Nanobody mutations against a DUF3775 domain-containing protein from Legionellaceae

The binder covers a surface of helices and loops on a DUF3775 domain-containing protein from Legionellaceae, where aromatic and aliphatic side chains lie among polar and charged ones. All structures and binding effects described here are computed, with nothing measured.

Target sequence: MLNIEPHKIRDILNQIKCFQEKEDEYPKLTCEKDSLYVLSDPWYQSVLNKINTLPPDQQATLVALLYLGHGDFKKSEWTEAFAIAHDQLTNHIGQYLLSQPKVINYIENGLKILGFTN

Starting nanobody: QVQLQESGGGLVQPGGSLRLSCAASGRGGLGIAVGWFRQAPGKGREFVASIRRRRGNTDYTDSVKGRFTISRDNAKNTMYLQMNNLKPEDTATYYCARPDPLGPTLTASDVTHWGQGTQVTVSS

Numbering is sequential along each chain, without an antibody scheme. Each mutant is compared with its parent, the best design up to that point.

At the start, binder Ile32 in CDR1 rests against target Tyr67, Asp72, Phe73 and Ile84. In CDR2, Arg52 and Arg53 form salt bridges with target Asp72 and Glu80, respectively. In CDR3, Pro101 meets target Tyr67 and Gln88, and Leu102 meets target Leu66, Tyr67 and Tyr96.

R54G+D100G has a large positive predicted effect and becomes the parent. Binder Arg54 pairs with target Glu77 but also lies against Asp72 and the like-charged Lys74, whereas glycine only grazes Asp72. Binder position 100 brushes target Gln88 and Tyr96 both before and after. Backbone hydrogen bonds appear from binder Ile32 to target Gln88 and from binder Pro101 to target Tyr67. Binder Arg52 gains contact with target His70, while binder Leu102 leaves Tyr67. Relief of charge repulsion or freer loop backbones may help, but neither mutation can be credited alone.

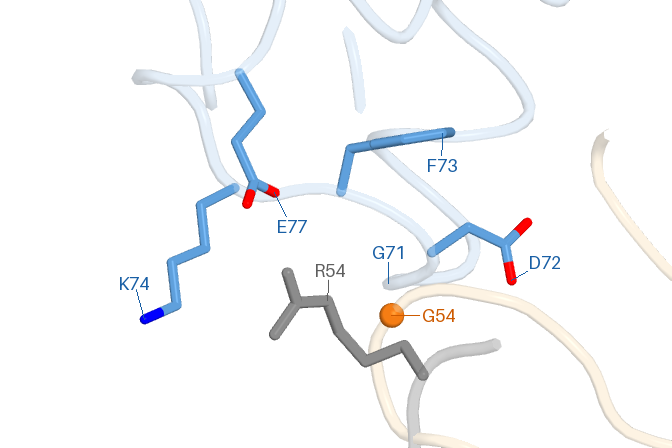
R54G, with the old side chain in gray, the new in orange, and target Gly71, Asp72, Phe73, Lys74 and Glu77 in blue. The close-ups each come from a single predicted structure, whose polar contacts are dashed; the text goes by what most predictions agree on, which may be fewer bonds.

With R52N, predicted binding is greatly reduced. Binder Arg52 lies against target His70 and forms a salt bridge with Asp72, and the shorter, neutral asparagine hardly reaches either. This suggests that arginine's length and charge suit the site.

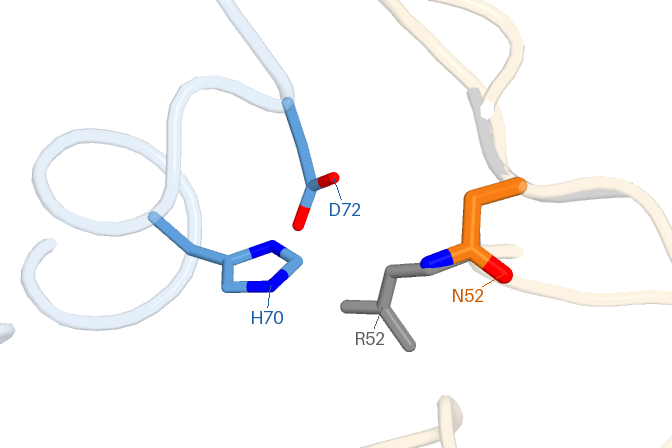
R52N beside target His70 and Asp72.

P101L comes out behind in the prediction. Binder Pro101 nestles against target Gln88, Ile93 and Tyr96, its backbone hydrogen-bonded to Tyr67, and leucine keeps only the Tyr96 contact. The neighboring binder Leu102 loses target Leu66 and Leu97. A new salt bridge from binder Arg98 to target Asp87 apparently does not compensate.

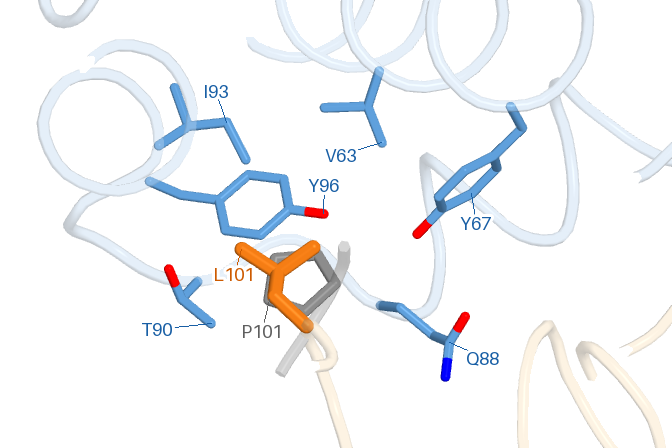
P101L among target Val63, Tyr67, Gln88, Thr90, Ile93 and Tyr96.

R27K leaves predicted binding essentially unchanged, and the parent stays. Binder Arg27 in CDR1 makes a salt bridge with target Asp87, while lysine has only a glancing contact there. That bridge therefore seems to contribute little.

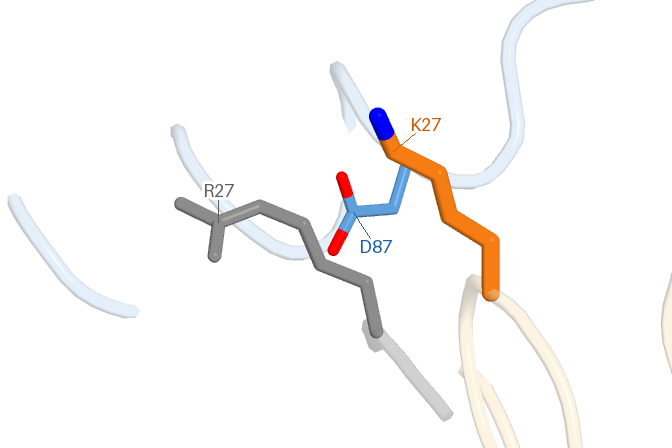
R27K with target Asp87.

For R52Y, predicted affinity is much lower. The binder's tyrosine still leans on target Asp72 but cannot form a salt bridge, and the contact with target His70 disappears. Bulk appears to be no substitute for a positive charge here.

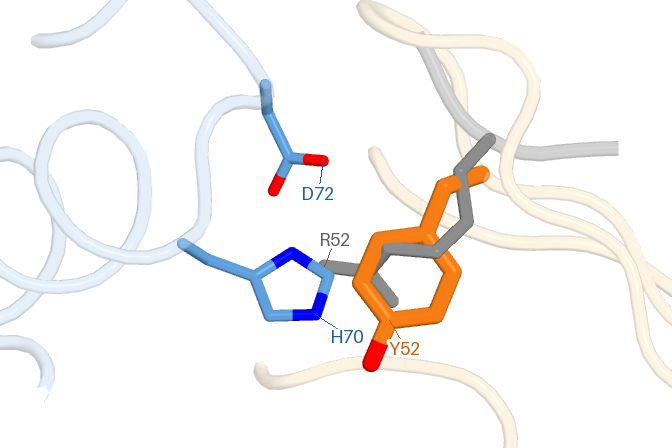
R52Y beside target His70 and Asp72.

Under P101K, the modelled interface deteriorates. Lysine finds no lasting contact to replace the proline's packing and backbone hydrogen bond. As with leucine, binder Leu102 loses target Leu66 and Leu97 while binder Arg98 pairs with target Asp87. The rigid proline ring may help position its neighbor.

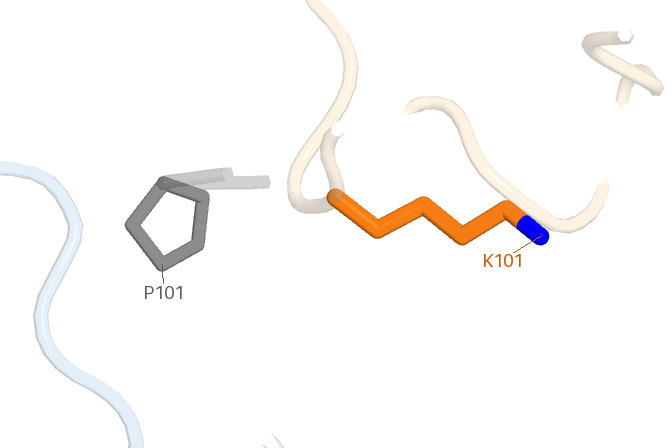
P101K, with the old binder laid onto the new pose and no target residue near enough to draw.

G56N+P101L has a negative predicted effect. Binder position 56 in CDR2 has no stable target contact with either side chain. Binder Leu101 this time keeps target Gln88, Ile93 and Tyr96, yet the hydrogen bond to Tyr67 is lost, and binder Leu102 comes away from target Leu66, Tyr96 and Leu97. Binder Arg98 again bridges to target Asp87. The result fits a role for proline in shaping the loop, although G56N may also contribute.

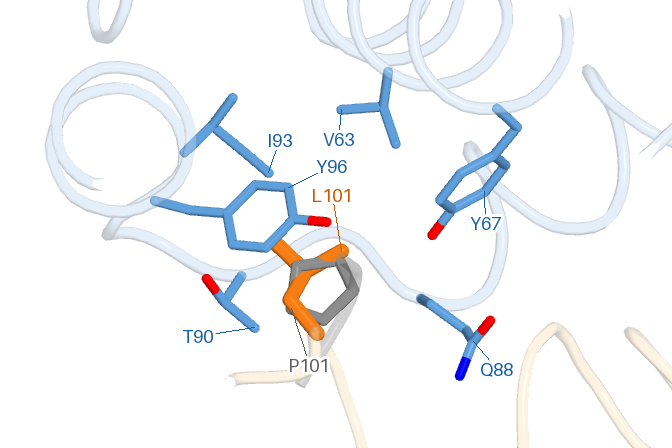
P101L with target Val63, Tyr67, Gln88, Thr90, Ile93 and Tyr96.

I32F falls far behind the parent in the prediction. Like isoleucine, the binder's phenylalanine contacts target Tyr67 and Asp72 and keeps the backbone hydrogen bond to Gln88, but it loses Phe73. A large, flat ring may fit this space poorly, though the contacts alone hardly explain so large a drop.

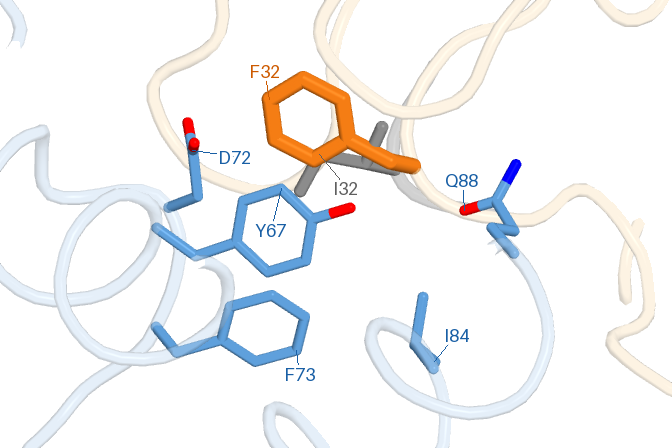
I32F among target Tyr67, Asp72, Phe73, Ile84 and Gln88.

The predicted effect of G31S+G54F is strongly negative. In the parent, binder Gly31 skims target Ile84 and Gln88, and binder Gly54 skims target Asp72. The mutant cannot be placed reliably on the target, so its contacts offer no explanation. Either glycine might provide room or backbone freedom that a larger residue removes.

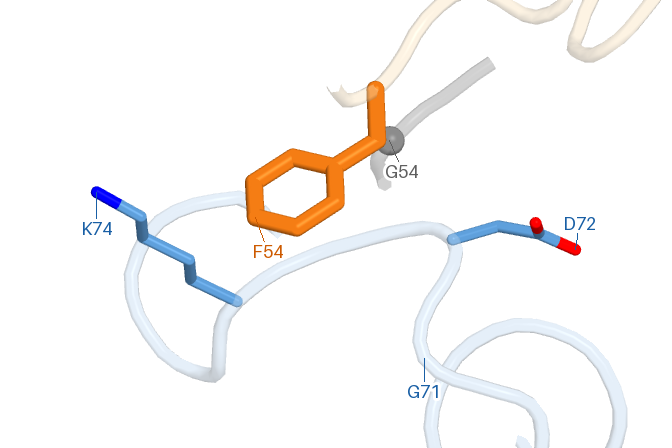
G54F near target Gly71, Asp72 and Lys74.

I32L sharply lowers predicted affinity. Leucine retains target Tyr67 and Asp72 but gives up Phe73 and the hydrogen bond to Gln88. CDR3 also loosens: binder Pro101 loses target Tyr96 and binder Leu102 loses target Leu66 and Leu97, although binder Arg98 gains the bridge to target Asp87. Since leucine and isoleucine are isomers, side-chain shape probably matters here beyond hydrophobicity.

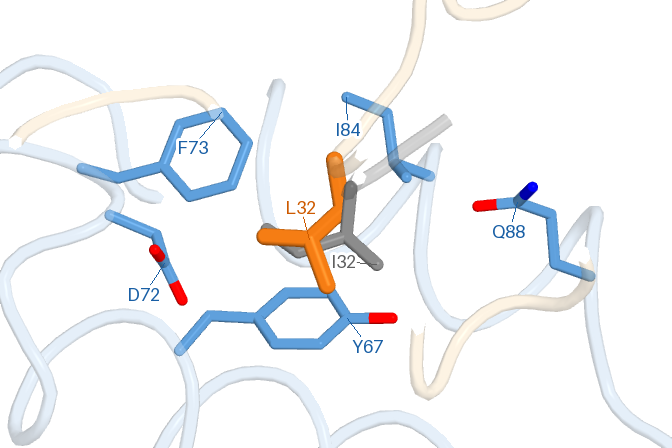
I32L among target Tyr67, Asp72, Phe73, Ile84 and Gln88.

With I32V+G100P, predicted binding is reduced. Valine, branched at the beta carbon like isoleucine, keeps target Tyr67, Asp72 and Phe73 but lacks the hydrogen bond to Gln88. Binder Pro100 loses the glycine's faint contacts. Binder Pro101 loses its bond to target Tyr67 and its contact with Ile93, and binder Leu102 leaves target Leu97. The smaller side chain, the stiffer loop or both could be responsible.

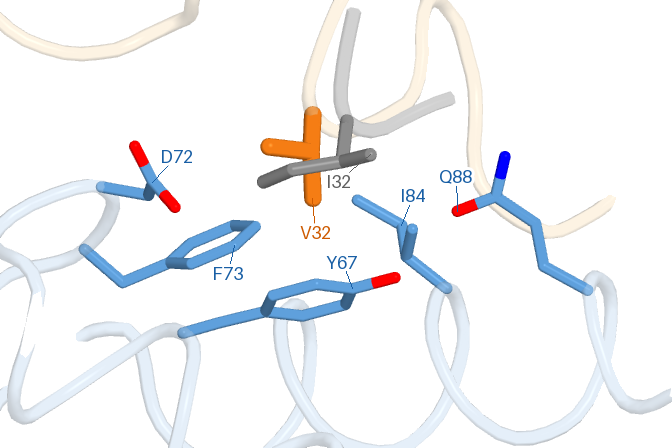
I32V among target Tyr67, Asp72, Phe73, Ile84 and Gln88.

With P104E, predicted binding is improved, and this mutant becomes the parent. Binder Pro104 in CDR3 has no persistent target contact, and glutamate just brushes target Gln100. So light a contact does not explain the gain. A polar side chain may suit this edge of the interface, or removing the proline may let the loop settle.

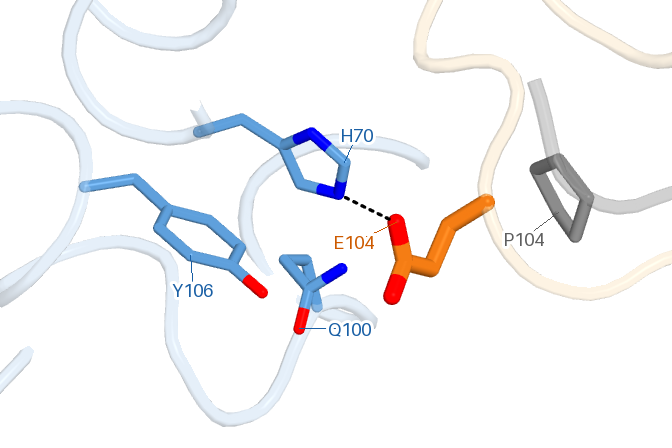
P104E near target His70, Gln100 and Tyr106.

R52G comes out far behind in the prediction. Glycine removes the binder side chain that engages target His70 and Asp72, and no dependable binding arrangement emerges. Together with the asparagine and tyrosine mutants, this points to the arginine as an anchor.

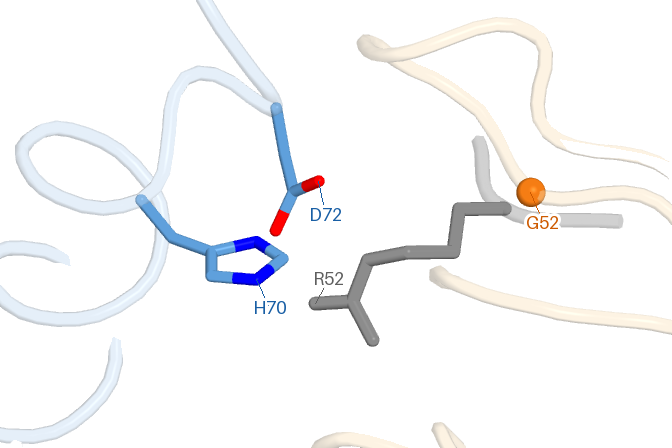
R52G beside target His70 and Asp72.

P101R makes the modelled interface deteriorate severely. In the current parent, binder Pro101 contacts target Thr90 as well as Gln88, Ile93 and Tyr96, and still bonds to Tyr67. Arginine holds none of these, and the nanobody shifts on the target. Binder Leu102 loses target Val63 and Leu66, and binder Arg53 loses target Ile84. New salt bridges from binder Arg53 and Arg98 to target Glu77 and Asp87, respectively, seem a poor exchange for that packing.

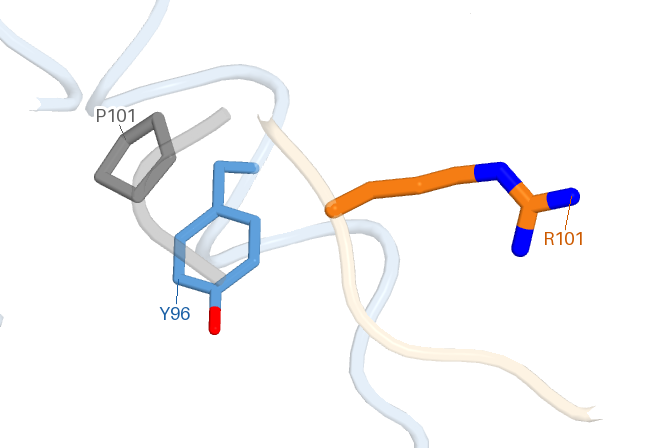
P101R near target Tyr96, with the old binder laid onto the new pose.

P101K, now made in the parent carrying Glu104, gives much lower predicted affinity. In place of the proline's contacts, lysine only grazes target Gln88, and the binder again moves. The same salt bridges form as with arginine, and binder Pro99 gains a backbone hydrogen bond to Gln88. However, binder Arg53 loses target Ile84, and binder Leu102 loses target Leu66 and Leu97. A long, charged side chain appears ill suited to this largely nonpolar patch.

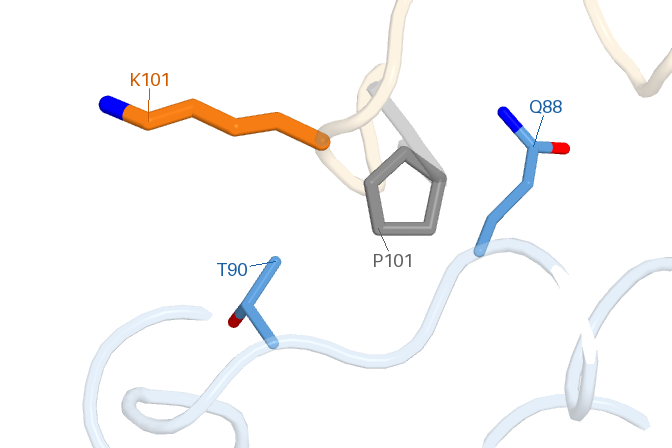
P101K near target Gln88 and Thr90, with the old binder laid onto the new pose.

The best design overall is R54G+D100G+P104E. Its predicted binding is greatly improved over the start, and its interface is modelled with confidence.

Final nanobody: QVQLQESGGGLVQPGGSLRLSCAASGRGGLGIAVGWFRQAPGKGREFVASIRRGRGNTDYTDSVKGRFTISRDNAKNTMYLQMNNLKPEDTATYYCARPGPLGETLTASDVTHWGQGTQVTVSS

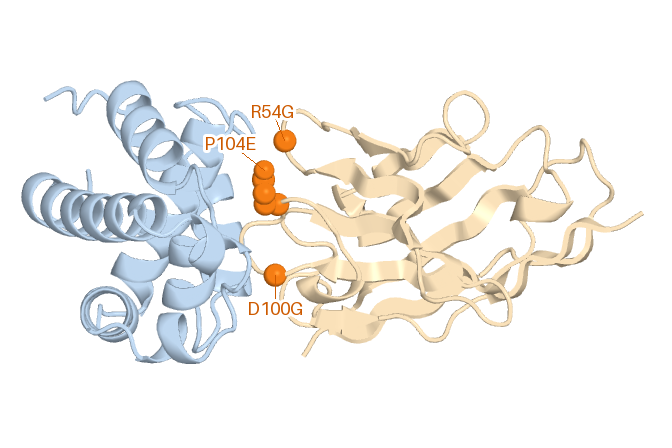
The final complex, with the target in pale blue, the binder in pale orange and the side chains changed by R54G+D100G+P104E as orange spheres.

The predictions favor a binder that combines closely fitted nonpolar side chains with arginines at specific acidic sites. Binder position 32 prefers isoleucine against target Tyr67, Asp72 and Phe73, with its backbone bonded to Gln88. Position 101 prefers proline, bonded to target Tyr67 and seated on Gln88, Thr90, Ile93 and Tyr96, and position 52 prefers arginine at target His70 and Asp72. Other binder residues support the interface but are untested by mutation: Leu102 covers target Val63, Leu66, Tyr96 and Leu97; Arg53 lies on target Phe73 and Ile84 and pairs with Glu80; and Arg55 bonds backbone to backbone with target Asp72.

Around this core, the predictions favor glycines at binder positions 54 and 100, taken together, and glutamate at 104, while 27 accepts arginine or lysine. They disfavor neutral replacements at 52, leucine or phenylalanine at 32, and leucine or a basic residue at 101, even when new salt bridges form elsewhere.